A leucine on a loop between helices marked the site addressed in this study, flanked by acidic side chains, an arginine and a cluster of aromatic rings. It belonged to the leucine-responsive regulatory protein of Aeromonadales, a transcriptional regulator of the Lrp/AsnC family.

Target sequence: MIDLDTSDLQLLCALRDDCRLSLRDLGEKCSLSAPAVSARIRRLEQAGVIRGYTVTLSDSAFALEVEALIYTKVRFNSIPDYLEYMRSSLAVSSCLKIADEYSYMAIASFKSISQLNNFAMYLEQNFGQSRISIILKKEFINRVPLNFENNCN

Starting minibinder, 91 residues: GSSRMGRVIRYKDKEGNIVSLVPNFEPNPYSLRMKEEDARELLKKAGVKSELKYVYKSKGYPYPVFTLTLSDEEYERLFKALEELKKEAEQ

Here is the predicted structure of the unmutated complex.
Amino acid sequence: MIDLDTSDLQLLCALRDDCRLSLRDLGEKCSLSAPAVSARIRRLEQAGVIRGYTVTLSDSAFALEVEALIYTKVRFNSIPDYLEYMRSSLAVSSCLKIADEYSYMAIASFKSISQLNNFAMYLEQNFGQSRISIILKKEFINRVPLNFENNCN
Amino acid sequence: GSSRMGRVIRYKDKEGNIVSLVPNFEPNPYSLRMKEEDARELLKKAGVKSELKYVYKSKGYPYPVFTLTLSDEEYERLFKALEELKKEAEQ
């Protein structure tokens, strides 16, 4: 594990906000040369601090009209099948084990309330009691909680 | 709706890799995790005409996931064929 200095943290914050910035733009934000930025990024990737890059997509572009948090009290003997179902699902974007009576929470998107209902009924029939919270608005998501001033060590 | 459509079959094959057939929801109602060559042979053997459409490969899972559209009869044939493969792998 490598130590992160102030410049590494500034770079990570800039990438958190926009990972398509050029090396020059990142350098300007971090007071580093473009080669220095490149070397730091490579080191952060090799160390596993940067785990990867991806895109965020619009649900409406794919006719996904409802998104929900789906909590499931997964029966102990059903956990492996539940996880395979979640990993293989086209609707599920996230699946978390949580410290709660409802031991798993998934985030999933559907074309209709009917699809959501069918998905939830399937979970109850096969894995355990489920509870649904429909997401009305995503105020923000996937923001890495970096405290720049306090994360140097 | 039919609850019989809803069962997960999941097993480790003799190479230790996960094979599964999982119901899904529109647009593609089933997901198959299986080695591609074996998946094609299985569909032929079960008389399934659906095209295998690659979706993704999960981290830590060597076999890809495909989607399929299956009639109830095709599903039952495919499920039974996989149950036989599971039984053989678990011997």

Nothing was tested at the bench; all structures and effects on binding were computed. Each round altered the parent, the best design up to that point. Below, residues numbered 80 or higher are the target's, and all lower numbers are the binder's.

## Round 1: positions 8 and 25

Consider V8M/F25D, which greatly improved predicted binding and became the parent. In a binder loop, Val8 had rested against Asp81 and Tyr85; the longer, flexible methionine reached Asp81, Glu84 and Phe127. In another loop, Asp25 lay against Gln115, whereas Phe25 had met Asn118 and Phe119. Methionine pairs well with aromatic rings, but either substitution could have supplied the gain.

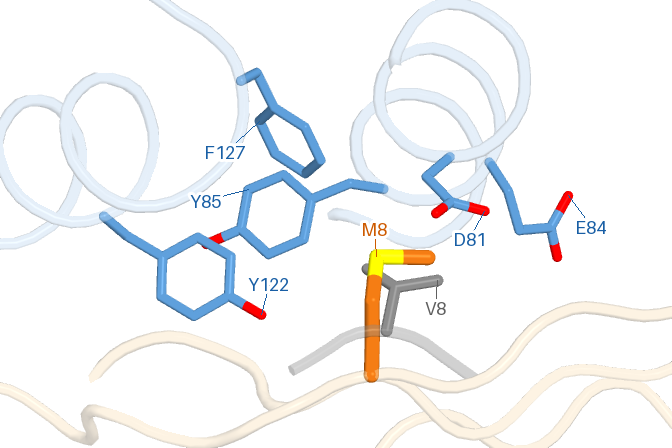
V8M beside Asp81, Glu84, Tyr85, Tyr122 and Phe127, with the old side chain gray, the new one orange and target residues blue. Throughout, dashed lines are the polar contacts of just the one model drawn; the text counts only contacts that most of the models share.

## Round 2: positions 25 and 67

For D25F/T67R, the computed effect on binding was unfavorable, and the parent stood. Phe25 traded Gln115 for Tyr85, Asn118, Phe119 and Tyr122, while strand residue Arg67 pressed on Leu90, which threonine had only grazed. These fuller contacts did not explain the decline, although a charge beside leucine may have been costly.

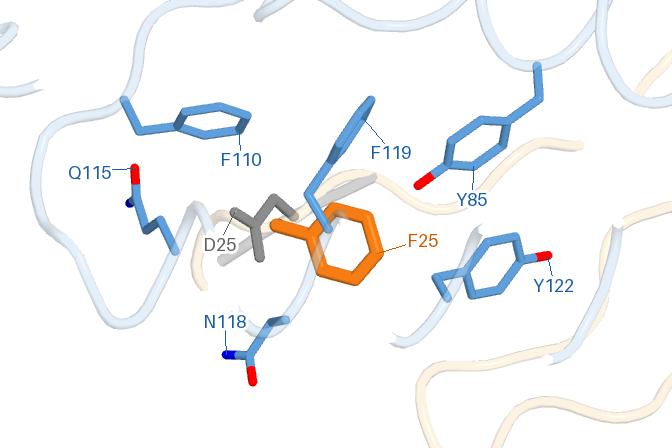
D25F with Tyr85, Phe110, Gln115, Asn118, Phe119 and Tyr122.

## Round 3: positions 3 and 6

The prediction marked S3N/G6W as strongly affinity-reducing, and it was discarded. The variant could not be placed reliably on the target. Of these two loop residues, Ser3 had lacked a lasting contact, but Gly6 had hydrogen-bonded through its backbone to Tyr122. That close approach may have left no room for tryptophan.

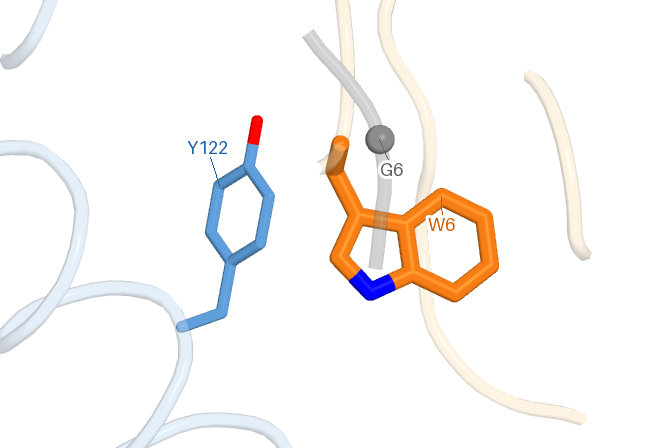
G6W beside Tyr122.

## Round 4: positions 8 and 56

M8G/Y56E made modelled binding far worse and was not kept. No trustworthy arrangement of the complex emerged. Glycine removed the side chain that had spanned Asp81, Glu84 and Phe127, and glutamate replaced a strand tyrosine that had hydrogen-bonded to the Arg87 backbone. Either loss could have been decisive.

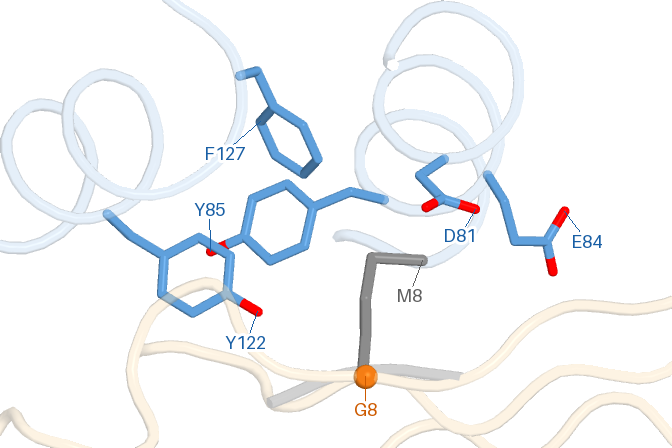
M8G, overlaid on the parent's pose, with Asp81, Glu84, Tyr85, Tyr122 and Phe127.

## Round 5: positions 24 and 56

The predicted effect of N24D/Y56F on binding was highly unfavorable, so the parent remained. The variant's placement was again uncertain. Loop residue Asn24 had brushed Ser88, Ser89 and Leu90, and aspartate exchanged its hydrogen-bond donor for a charge. Phenylalanine lacked the hydroxyl available to Tyr56 for bonding to the Arg87 backbone. Both changes plausibly made poorer partners for backbone carbonyls.

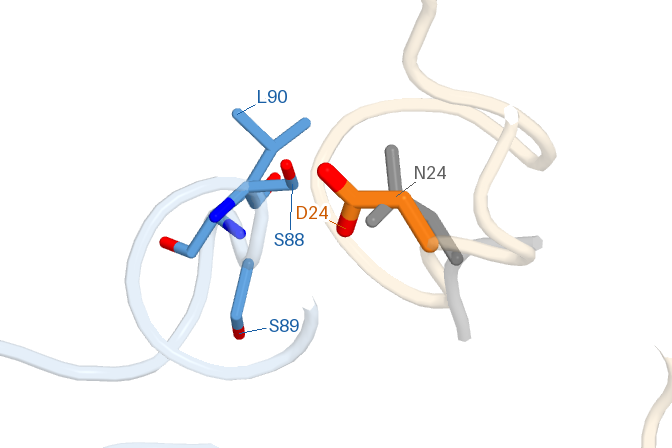
N24D, superimposed on the parent's pose, with Ser88, Ser89 and Leu90.

## Round 6: positions 2 and 3

S2G/S3L was computed to be roughly affinity-neutral and was not carried forward. Position 2 made no persistent contact in either form. Leu3 found Asn118 and Met121, where serine had had no steady partner, but this added packing from the terminal loop brought no evident benefit.

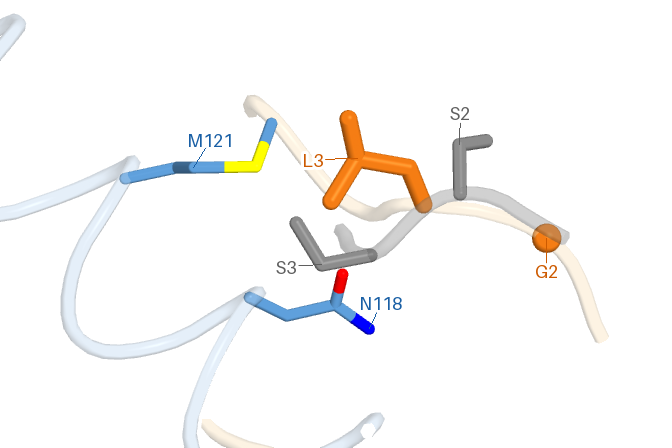
S3L and S2G with Asn118 and Met121.

## Round 7: positions 3 and 23

Take S3D/P23L, which sharply worsened predicted binding and was dropped. No dependable complex was obtained. In the parent, Ser3 had been unengaged, while strand residue Pro23 had leaned on Tyr122. Proline offers a compact surface to aromatic rings and restrains the backbone, and leucine may have disturbed both roles.

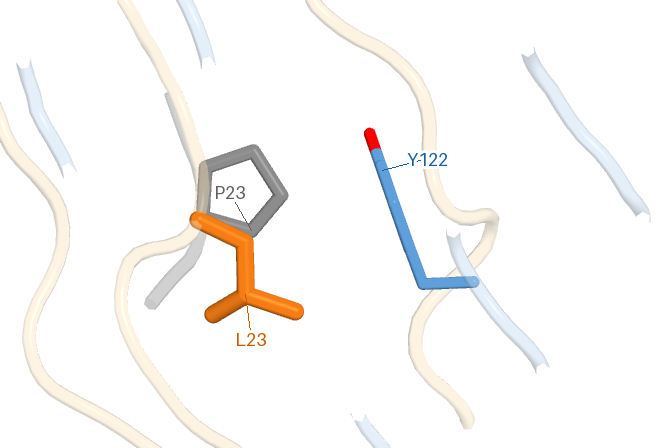
P23L, laid onto the parent's pose, beside Tyr122.

## Round 8: positions 27 and 67

P27I/T67S had an unfavorable effect on modelled binding and was set aside. Unlike proline, Ile27 reached from its loop to Ala91, Phe110 and Gln115, and Asn28 gained hydrogen bonds to Ser89 and the Leu90 backbone. However, position 67 lost its light touch on Leu90, and Ser31 its bond to the Ser88 backbone. The new contacts apparently failed to compensate.

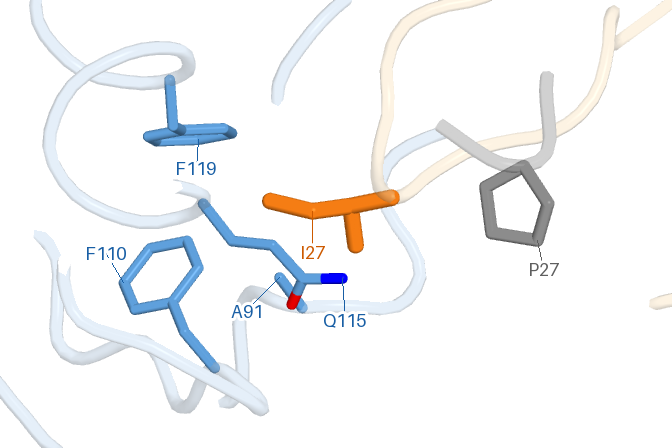
P27I with Ala91, Phe110, Gln115 and Phe119, the parent laid onto the variant's pose.

## Round 9: positions 8 and 22

M8V/V22L was predicted to be severely affinity-reducing, and the parent was retained. The variant's binding geometry was unresolved. Restoring valine presumably gave up the reach of Met8 to Phe127, while leucine may have crowded the strand position where Val22 had fitted against Tyr85 and Ser88.

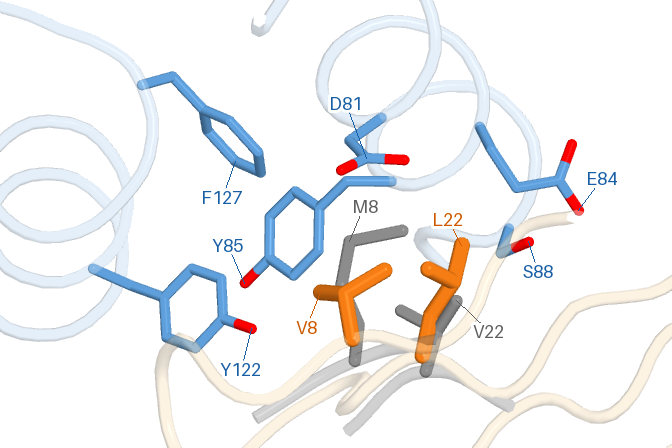
M8V and V22L, overlaid on the parent's pose, with Asp81, Glu84, Tyr85, Ser88, Tyr122 and Phe127.

## Round 10: positions 29 and 58

Consider P29L/S58E, which improved computed binding and became the parent. Neither original residue had held a steady contact. Loop residue Glu58 now lay against Arg87 and formed a salt bridge, while strand residue Leu29 just reached Leu90. Asn24 also settled against Leu90 and bonded to the backbones of Ser88 and Leu90. Charge pairing was a plausible contributor, though it was not isolated.

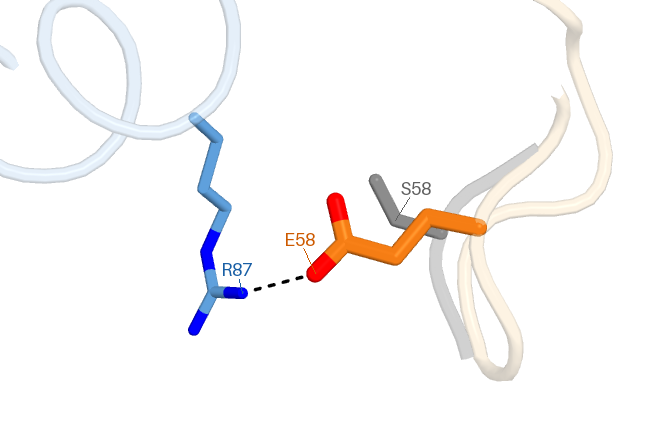
S58E beside Arg87.

## Round 11: positions 22 and 26

For V22A/E26D, the expected effect on binding was about neutral, and the parent stayed. Alanine only skimmed Tyr85 and Ser88, where valine had packed. Loop residue Asp26 preserved glutamate's salt bridge to Lys111 and added a hydrogen bond to Gln115. The changes may have been minor or may have cancelled.

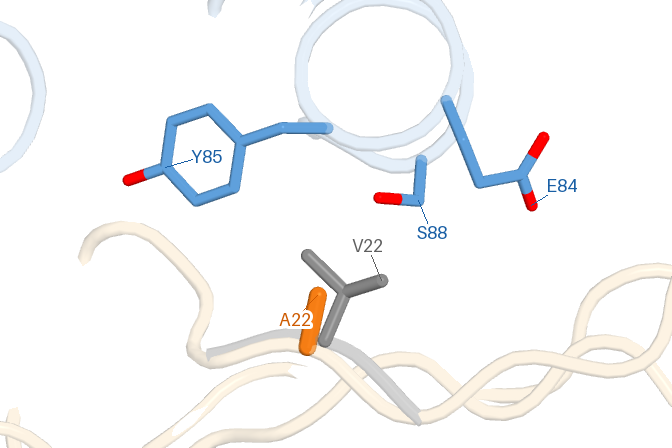
V22A with Glu84, Tyr85 and Ser88.

## Round 12: positions 25 and 67

The prediction marked D25Y/T67V as affinity-enhancing, and both substitutions were kept. Asp25 had by then hydrogen-bonded to Ser89, Gln115 and the backbones of Leu90 and Ala91. Tyr25 instead spread across Leu90, Ala91, Phe110 and Gln115, its backbone bonding to Asn118. Val67 retained threonine's contact with Leu90, and Leu29 closed in on it too. Glu26 exchanged Lys111 for Gln115, and Asn24 lost its Ser88 bond. Together the changes suggested a benefit from nonpolar cover around Leu90.

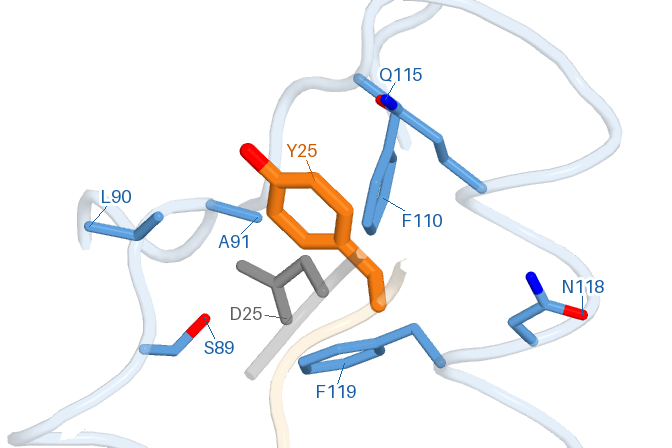
D25Y with Ser89, Leu90, Ala91, Phe110, Gln115, Asn118 and Phe119.

## Round 13: positions 56 and 58

Y56I/E58Y worsened modelled binding and was rejected. Tyr56, by then bonded to the Ser89 backbone, gave way to an isoleucine that scarcely met Leu90. Tyr58 bonded to the Arg87 backbone but surrendered the salt bridge, and Val65 lost contact with Ser88. The loss of well-matched polar partners probably contributed.

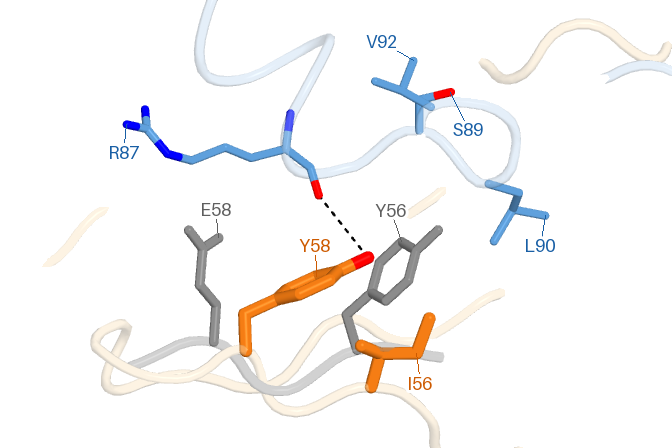
Y56I and E58Y with Arg87, Ser89, Leu90 and Val92.

## Round 14: positions 25 and 55

The computed effect of Y25D/V55R on binding was unfavorable, leaving the parent in place. Asp25 replaced tyrosine's broad packing with glancing contacts to Ala91, Gln115 and Phe119. Strand residue Arg55 lost valine's hold on Leu90. Leu29 also left Leu90, Val65 left Ser88, and Tyr56 lost its Ser89 bond, consistent with a loosening around this target loop.

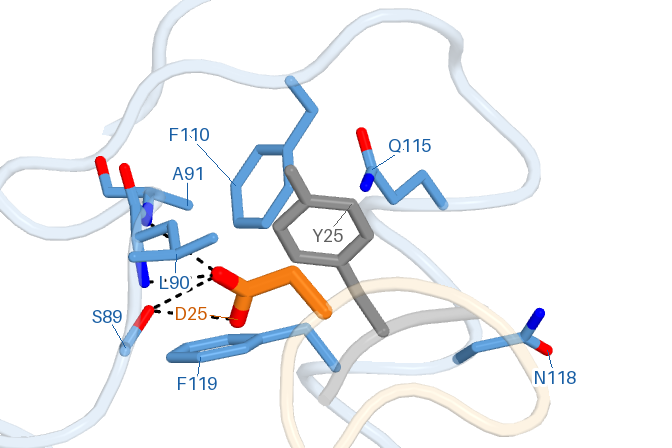
Y25D with Ser89, Leu90, Ala91, Phe110, Gln115, Asn118 and Phe119.

## Round 15: positions 23 and 24

P23H/N24I was predicted to be strongly affinity-reducing and was discarded. His23 gave up proline's contact with Tyr122 and only grazed Tyr85. Ile24 still met Leu90, but its side chain could not bond to that backbone. Gly6 lost its bond to Tyr122, Met8 its contact with Phe127, and Tyr25 its bond to Asn118, suggesting that this segment positioned neighboring parts of the interface.

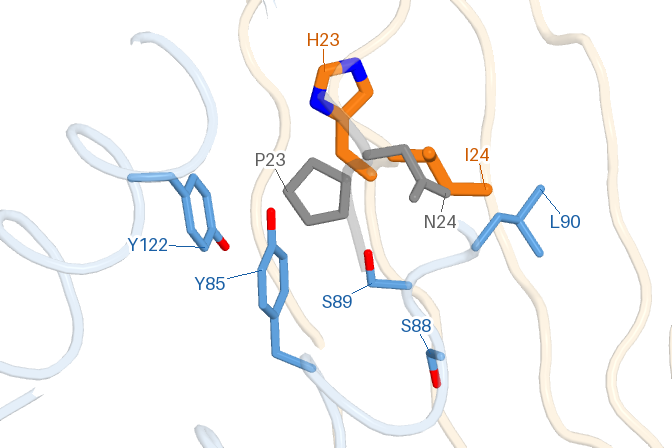
N24I and P23H with Tyr85, Ser88, Ser89, Leu90 and Tyr122.

## Round 16: positions 25 and 61

Take Y25A/Y61L, which left predicted binding about the same and was not adopted. Ala25 kept Phe110 and Gln115, trading Leu90 and Ala91 for Phe119. Loop residue Leu61 hardly reached Arg87, to which tyrosine had hydrogen-bonded. Glu26 and Tyr56 also lost hydrogen bonds, but new contacts from Met8 and Pro23 to Tyr85 may have compensated.

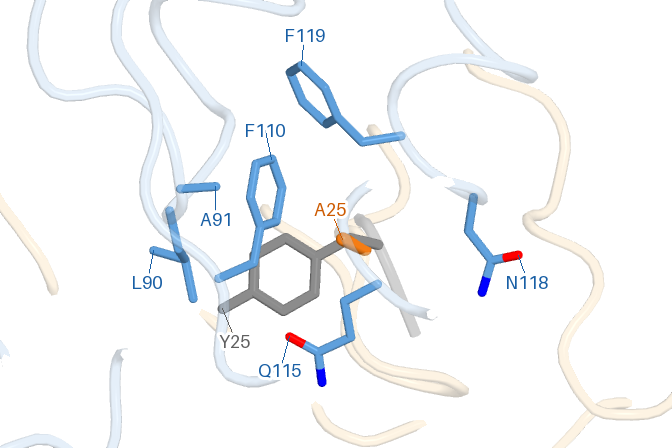
Y25A with Leu90, Ala91, Phe110, Gln115, Asn118 and Phe119.

## The resulting design

The best design came from round 12. It carried V8M/F25Y/P29L/S58E/T67V, had a confidently modelled interface, and ranked far above the start in predicted binding.

Final sequence: GSSRMGRMIRYKDKEGNIVSLVPNYEPNLYSLRMKEEDARELLKKAGVKSELKYVYKEKGYPYPVFVLTLSDEEYERLFKALEELKKEAEQ

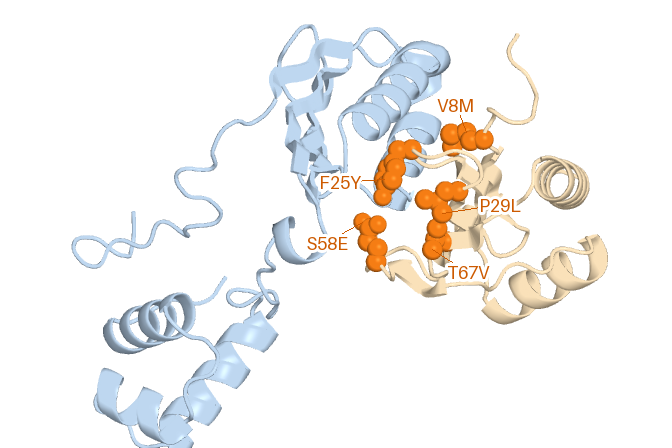
The final complex, target pale blue and binder pale orange, with side chains that differ from the start as orange spheres.

## What the target favored

The predictions favored nonpolar cover for Leu90, supplied by Tyr25, Leu29, Val55 and Val67, with hydrogen-bonding side chains at 24 and 56 to meet the nearby target backbone. At the aromatic cluster, they favored a long, flexible Met8 against Phe127 and compact Gly6 and Pro23 beside Tyr122. Charges were matched by Glu58 at Arg87 and by Arg10 and Arg33, never varied, at Asp81 and Glu84. Alanine was tolerated at 22 and 25 in the combinations tried.

Because substitutions came in pairs, individual preferences remained inferences. On that footing, the predictions argued against added bulk at 6 or 22, shortening Met8, replacing Pro23, removing the donors at 24 and 56, and placing arginine at 55 or 67 beside the target's Leu90.